# Shaping a nanobody against a LuxR-family regulator

Our starting design was a nanobody modelled against a two-component transcriptional regulator of the LuxR family from Nitrolancea hollandica Lb.

Target sequence: MNTSSSPPAEISPARLVIVDDHALVREGLRSMLEAEPDLHIAGEAANGREAIELCRRLRPDVVLMDLRMPVMDGIAATRRIKAEYPSTHVIILTIRDSPDYLTEAREAGADAYLLKEVSHQEIAATIRHVLQRQPVRQQWRL

Starting nanobody: DVQLVESGGGLVQPGGSLRLSCAASESIANVLMMAWYRQGPGEQRELVAVIMSNGVTAYADSVKGRFTISRDNAKNMVYLLMSNLRPEDTAVYYCNRIFGSPWGQGTQVTVSS

Computed backbone of the complex, before any changes:
């Protein structure tokens, strides 16, 4: 085989799944994150059970997981995803600021926990951080 | 807690327009999503429009093309411009963060001939 003039290392867009029980929330998050060239929304789920199925089929890099959903909540889904697909990173994105939820998320294996006051820049930065594509800002780590 | 005060509702004829306002007691500049909800008589509260911190918007199918959500972070205001109003738009309208703040009193919109 010929030595090529060697392409530089290619960085593929991160493949994301958005999990939230409300379609407008998912649409808003998808539209916002698609503006980032290094991020791609590979799928969406309305509950934790659907999220697990998408992880099986799509093997996403990152799941953005809401905590409060019918059928299966985000803590239960996170625990199963991390057990079955340990290479998939889970970021909890929620409105709840409860020490109990933070502890449960950490124990379930969540890679990050973001509260409702974060901006879109902080979400994108956290995604890049869990994928080790950007310098670390320690205040977002679990 | 962030306090939210809705205003601008009223009685309007079908086809008319209204602009709702929502004043927040604290900065909304870092709030990822602000939203308008509505609750019709005997119905559950439903989400009708969202606006992201970067200005991206999304709308329920029932209001798409007729309603426009906007935010003014400098004034801590969120707005809903409603056009081509229909009787089924009659509801109490609320603004909020997605699943966050205590609900305000809302503002009544009544569309009738």
């Amino acid at each position: 085989m010929n030595t090529s003039s060697s392409p530089p290392a290619e960085i593929s867009p991160a493949r994301l799944v958005i999990v939230d029980d409300h379609a407008l929330v998912r649409e808003g998050l998808r539209s916002m994150l698609e503006a980032e060239p290094d991020l791609h929304i590979a799928g969406e789920a309305a509950n934790g059970r659907e999220a697990i199925e998408l992880c099986r089929r799509l093997r996403p890099d990152v799941v953005l997981m809401d905590l409060r959903m019918p059928v299966m909540d985000g803590i239960a889904a996170t625990r199963r995803i991390k057990a079955e697909y340990p290479s998939t990173h889970v970021i909890i994105l929620t409105i709840r600021d409860s020490p109990d939820y933070l502890t449960e998320a950490r124990e379930a294996g969540a890679d990050a926990y973001l509260l409702k006051e974060v901006s879109h820049q902080e979400i994108a930065a956290t995604i890049r951080h869990v994928l080790q594509r950007q310098p670390v800002r320690q205040q977002w780590r679990l | 807690d962030v306090q939210l005060v809705e205003s601008g509702g009223g009685l309007v004829q079908p086809g008319g327009s209204l602009r709702l306002s929502c004043a927040a007691s604290e900065s909304i500049a870092n709030v990822l999503m602000m939203a308008w909800y509505r609750q019709g008589p005997g119905e559950q509260r439903e989400l009708v429009a969202v606006i992201m911190s970067n200005g991206v918007t999304a709308y329920a199918d029932s209001v798409k093309g007729r309603f426009t959500i906007s935010r003014d972070n400098a004034k801590n205001m969120v707005y809903l411009l409603m056009s081509n109003l229909r009787p089924e738009d009659t509801a109490v309208y609320y603004c909020n963060r997605i699943f966050g703040s205590p609900w305000g009193q809302g503002t009544q919109v009544t569309v009738s001939s």

Every structure and binding outcome here came from computation, not measurement. Numbering runs sequentially along each chain rather than following an antibody scheme.

The nanobody laid CDR2 along the target helix running through Leu24, Gly28 and Met32, and reached the target's His120. CDR1 paired its backbone with the target's Val118, while CDR3 met the target's Val25, Ile95 and Glu117. This design was our first lead.

## 1. I98Q

We began in CDR3, where the binder's Ile98 rested against the target's Val25. Honestly, the I98Q mutant looked like an improvement in predicted binding, and it became the current lead.

Gln98 touched the target's Ile95 instead. Elsewhere, the binder's Ser53 gained contact with the target's Ser119, while contacts from its Leu32 and Leu47 to target histidines lapsed. A flexible, polar side chain may have suited this spot, where charged and hydrophobic residues mix.

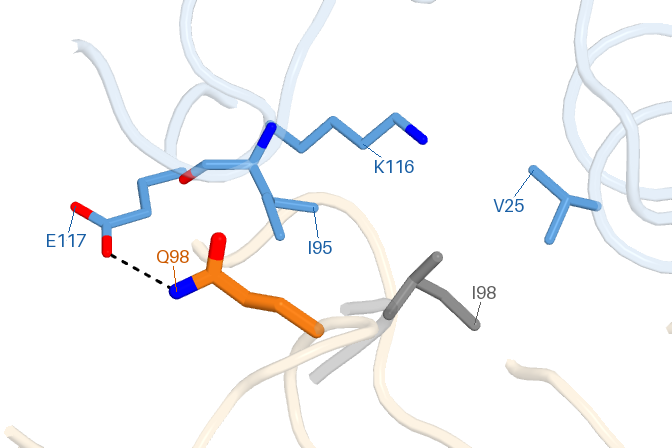
I98Q, with the old side chain in gray, the new one in orange, and target residues Val25, Ile95, Lys116 and Glu117 in blue. These views use one predicted model apiece and draw its polar contacts as dashes; the text follows the consensus of the predictions, so the two can differ.

## 2. L32V

In CDR1, Leu32 touched the target's Met32, Lys116 and Ile123 and made a backbone hydrogen bond to Val118. The L32V mutant was classed as affinity-enhancing in the prediction, and we carried it forward.

Val32 kept those contacts and added a backbone bond to the target's Lys116. The binder's Asn30 now paired with the target's Val118, and its Gln98 hydrogen-bonded to the target's Asp20. The shorter side chain probably let the backbones settle closer together.

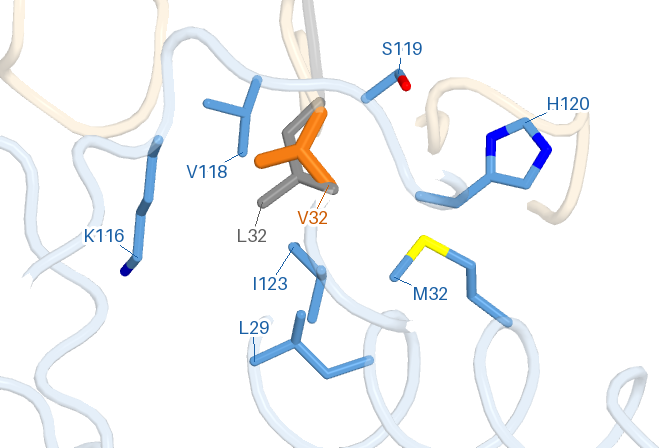
L32V among target residues Met32, Lys116, Val118 and Ile123.

## 3. G100A

Gly100, in CDR3, only grazed the target's Ile95. For predicted binding, G100A was beneficial, so the current lead became I98Q+L32V+G100A.

Ala100 made the same faint contact, which left the gain unexplained. Alanine allows fewer backbone conformations than glycine and may have steadied the loop.

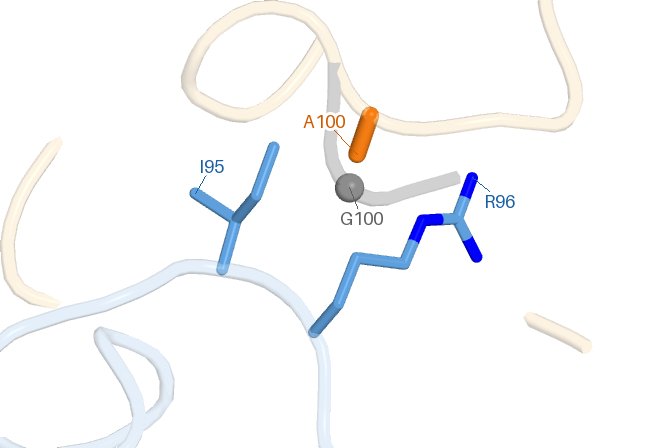
G100A beside target residues Ile95 and Arg96.

## 4. M52F

Met52, in CDR2, lay across the target's Gly28, Leu29 and Met32. The M52F variant was expected to bind far worse than the current lead, and we set it aside.

No reliable bound arrangement emerged. Flexible methionine can mold itself to the shallow spot that a glycine leaves on a helix, and a rigid ring plausibly could not.

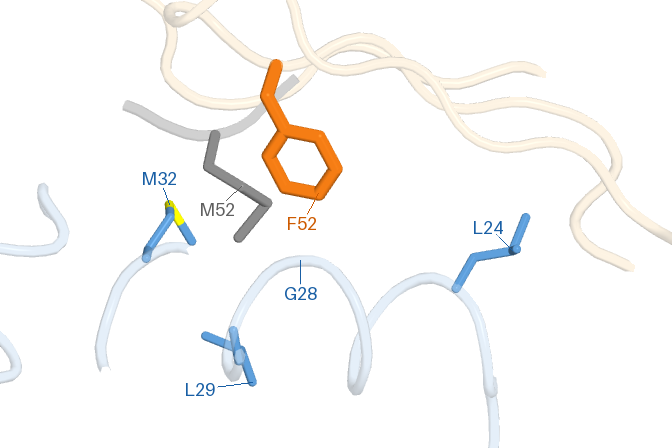
M52F with target residues Gly28, Leu29 and Met32.

## 5. S53L

Next door, the binder's Ser53 touched the target's Ser119 and hydrogen-bonded to both the backbone and side chain of His120. With S53L, computed binding came out much weaker than for the current lead.

Again, the complex could not be modelled with confidence. Leucine has no hydroxyl, and its bulk may have crowded a close polar contact.

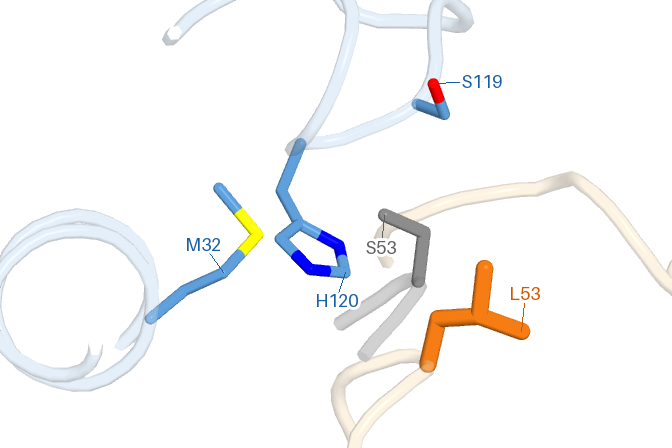
S53L near target residues Ser119 and His120.

## 6. R97Y

Back in CDR3, Arg97 formed a salt bridge with the target's Glu117. Frankly, the R97Y mutant looked like a step backward in the model, so arginine stayed.

Tyr97 still leaned on that glutamate, but without the salt bridge, and the binder's Gln98 lost touch with the target's Val25. Contact alone apparently could not replace the positive charge.

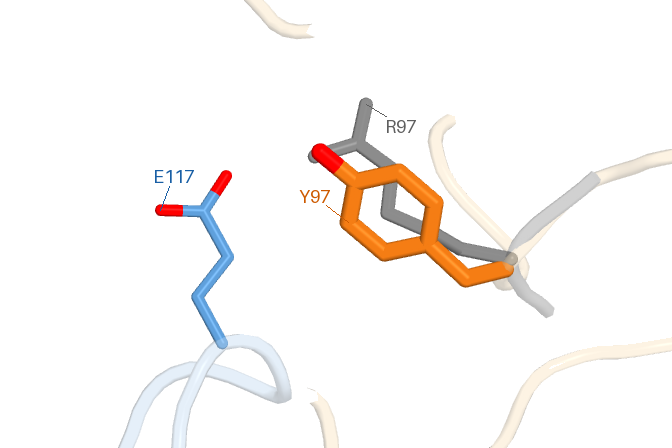
R97Y and the target's Glu117.

## 7. V50M

Val50, in CDR2, sat against the target's Leu24. The prediction classed the V50M mutant as strongly affinity-reducing, and the current lead stood.

Met50 kept that contact and also reached the target's Val25, so the contacts did not explain the loss. Perhaps the longer chain fitted only under strain.

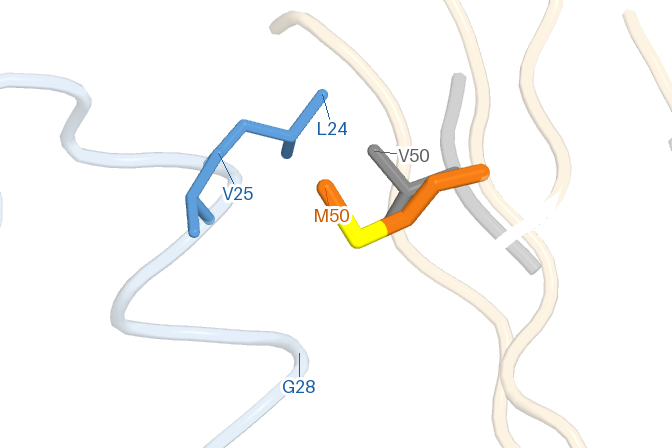
V50M facing target residues Leu24, Val25 and Gly28.

## 8. N54D

Asn54, also in CDR2, touched the target's Met32 and His120, and its backbone hydrogen-bonded to that histidine. For modelled binding, N54D was very harmful, and we dropped it.

The variant had no dependable placement on the target. Aspartate nearly matches asparagine in shape, which suggested that adding a charge or losing the amide's hydrogen-bond donor was the problem.

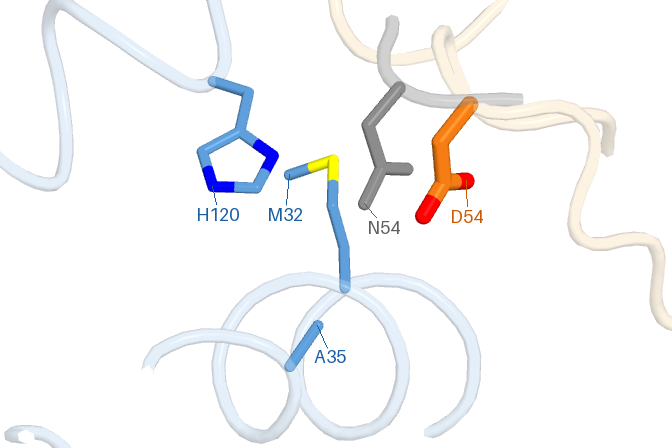
N54D with target residues Met32, Ala35 and His120.

## 9. N54I

Here the same asparagine, against the target's Met32 and His120, became isoleucine. The N54I variant was predicted to bind far worse than the current lead.

Ile54 touched both residues but lost the backbone bond. In CDR1, Val32 gained contact with the target's Val118 and Ser119, yet the backbone bonds from Asn30 to the target's Val118 and from Val32 to its Lys116 disappeared. Asparagine tolerates turn conformations that β-branched residues resist, so the loop may have changed shape and shifted the binder.

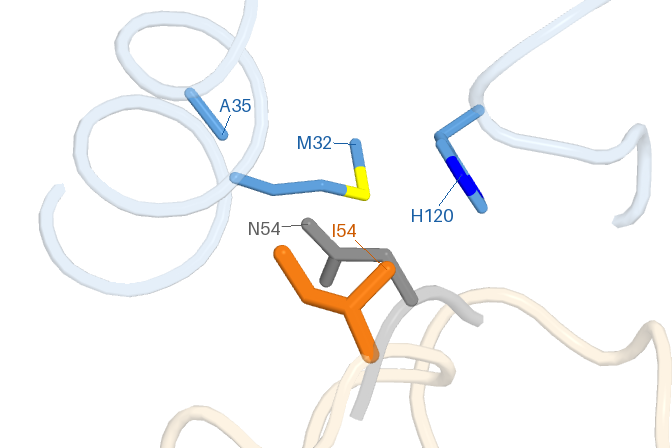
N54I beside target residues Met32, Ala35 and His120.

## 10. N54T

Threonine put a small polar group in place of Asn54, again by the target's Met32 and His120. With N54T, predicted binding came out much weaker, and we kept asparagine.

Thr54 touched only the histidine and lacked the backbone bond. The same CDR1 bonds vanished as with isoleucine, though the binder's Phe99 gained contact with the target's Ile95. Polarity was evidently not enough; the site seemed to need asparagine's shape and neutral amide together.

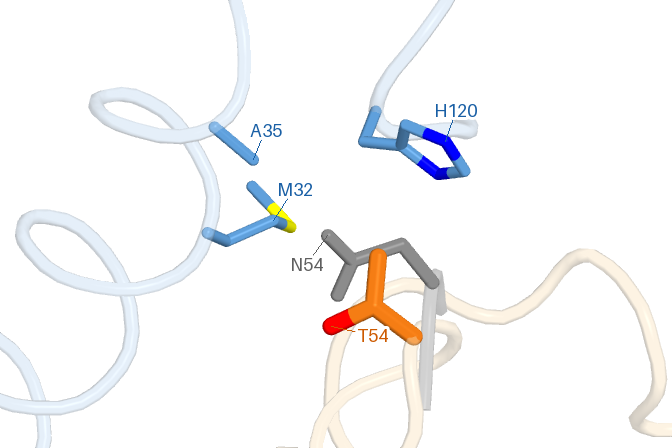
N54T near target residues Met32, Ala35 and His120.

## 11. S53P

We returned to the binder's Ser53, hydrogen-bonded to the target's His120. Honestly, the S53P mutant looked like a big step backward in predicted binding.

No trustworthy complex was found. Proline lacks both the hydroxyl and the backbone NH, and it probably distorted the turn as well.

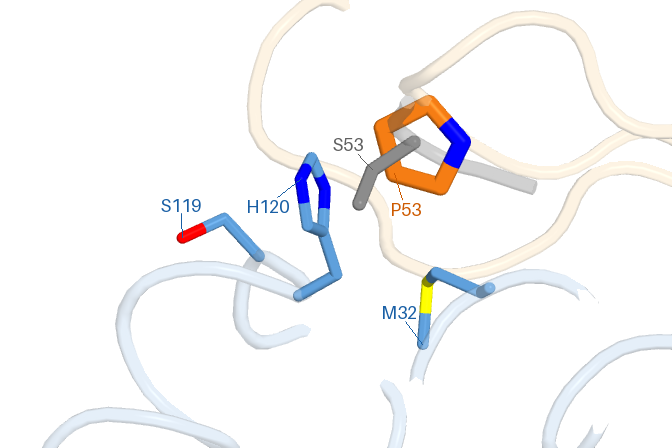
S53P with target residues Met32, Ser119 and His120.

## 12. Q98R

In the current lead, Gln98 hydrogen-bonded to the target's Asp20 and Lys116 and touched Val25 and Ile95. The Q98R mutant fell into the affinity-reducing class by prediction, so glutamine stayed.

Arg98 formed salt bridges with the target's Asp20 and Asp21 but gave up Ile95 and Lys116. The binder's Val32 also lost its hold on that lysine. Glutamine can both donate and accept hydrogen bonds, which likely suited a site with opposite charges. Arginine could complement only the acids.

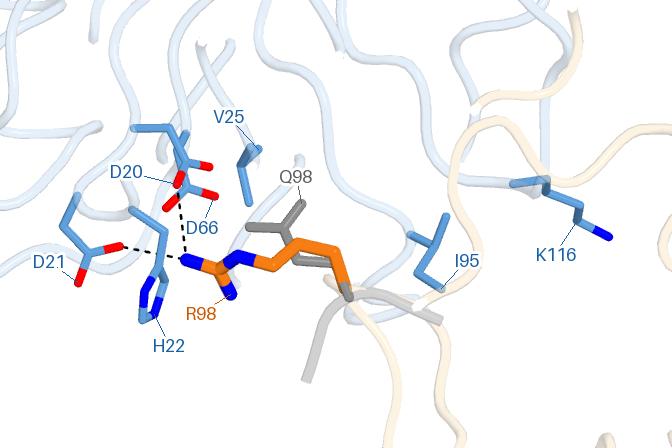
Q98R among target residues Asp20, Asp21, Val25, Ile95 and Lys116.

## 13. R97A

This mutation trimmed the binder's Arg97, the partner of the target's Glu117, to a methyl group. For computed binding, R97A was severely harmful.

Ala97 made no lasting contact. The binder's Val32 and Gln98 lost their hydrogen bonds to the target's Lys116, although its Phe99 picked up the target's Ile95. The salt bridge probably helped hold this whole stretch in place, and tyrosine's remaining contact may explain its milder loss.

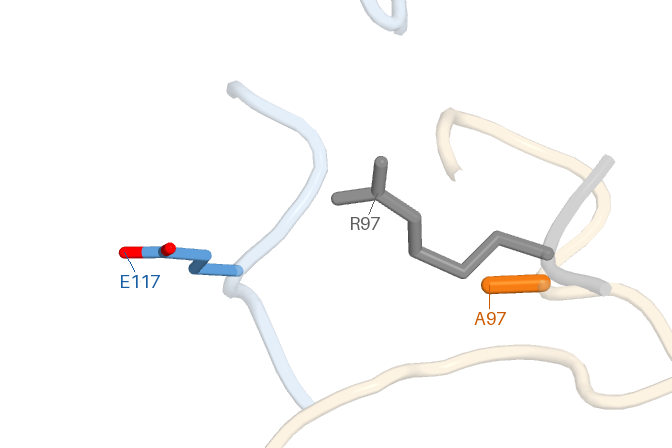
R97A opposite the target's Glu117.

## 14. S53I

Isoleucine next replaced the binder's Ser53, which lay against the target's Ser119 and bonded to His120. The S53I variant was expected to bind far worse than the current lead.

Ile53 still touched the serine, but its hydrogen bonds to the histidine were gone, as was the one from the binder's Asn54. The binder's Asn30 and Val32 lost their backbone bonds to the target's Val118, despite new nonpolar contacts from Val32. Together with leucine and proline, this pointed to the small hydroxyl as an anchor.

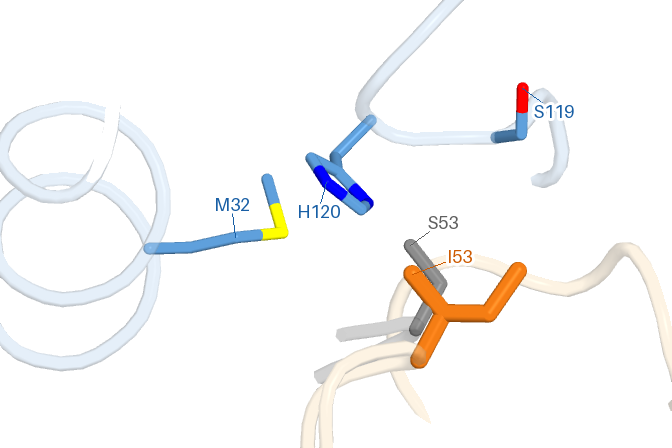
S53I beside target residues Met32, Ser119 and His120.

## 15. A58E

Ala58, in CDR2, nestled against the target's Leu24 and Glu27. With A58E, modelled binding came out much weaker than for the current lead.

Glu58 gained a hydrogen bond to the target's Ser31, but left Leu24 and sat close to the like-charged Glu27. Repulsion and added bulk probably outweighed the new bond.

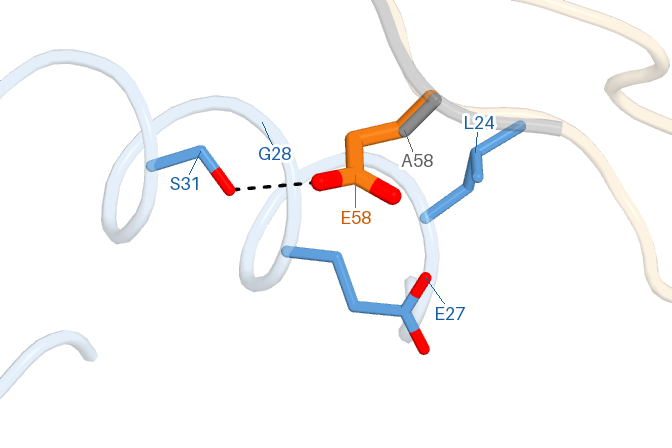
A58E with target residues Leu24, Glu27 and Ser31.

## 16. A58N

Asparagine offered a neutral replacement for the same alanine, by the target's Leu24 and Glu27. Frankly, the A58N mutant looked like a major setback in the prediction.

Asn58 only brushed those residues. The binder also lost backbone bonds from its Asn30 to the target's Val118 and from its Asn54 to the target's His120. Charge therefore seemed not to be the whole story at this position, which probably needed something small and nonpolar.

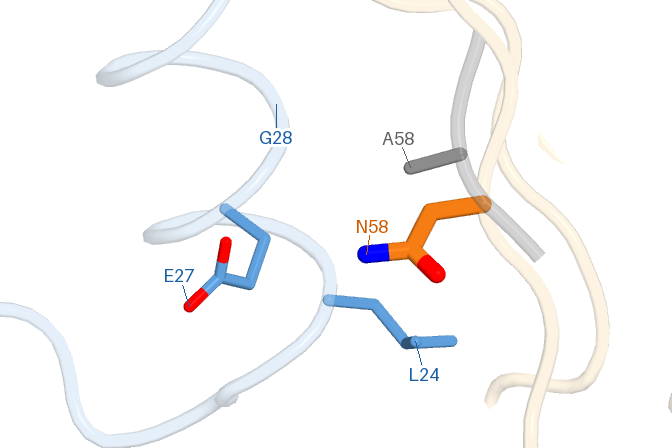
A58N near target residues Leu24, Glu27 and Gly28.

## 17. Y59I

Tyr59, in CDR2, had only glancing contact with the target's Leu24. The Y59I mutant was classed as affinity-neutral in the prediction, and the current lead remained.

Ile59 was just as peripheral, though the binder's Val56 gained contact with the target's Met32. Neither side chain seemed to contribute much at this edge.

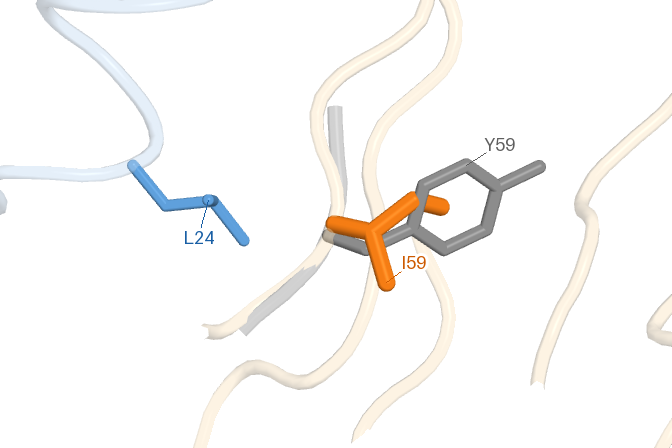
Y59I beside the target's Leu24.

## What the predictions favored

The best design overall was I98Q+L32V+G100A, with a confidently modelled interface and far better predicted binding than the start.

Final nanobody: DVQLVESGGGLVQPGGSLRLSCAASESIANVVMMAWYRQGPGEQRELVAVIMSNGVTAYADSVKGRFTISRDNAKNMVYLLMSNLRPEDTAVYYCNRQFASPWGQGTQVTVSS

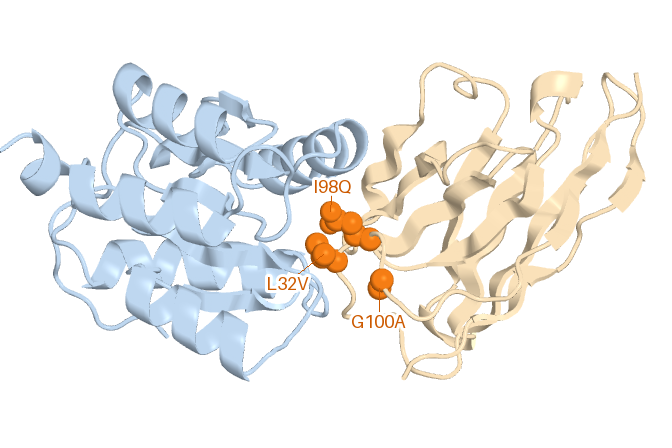
The final complex, with the target in pale blue, the binder in pale orange, and side chains that differ from the start as orange spheres.

Along the target helix from Leu24 to Met32, the predictions favored a close nonpolar fit: compact valine at binder position 50, flexible methionine at 52 and small alanine at 58. Larger replacements fared badly, while position 59 tolerated isoleucine.

Along the target's Lys116 to His120, they favored precise polar contacts. Valine at binder position 32 supported backbone pairing, Ser53 and Asn54 held the histidine, and Arg97 answered the glutamate. Neutral glutamine at 98 linked the target's Asp20 and Lys116, and alanine was preferred to glycine at 100.

The things to avoid, by these predictions, were bulk against the helix, negative charge near the target's Glu27, loss of the charge at binder position 97, and replacement of the binder's Ser53 or Asn54. Even a new salt bridge did not pay when it came at the cost of the existing hydrogen-bond network.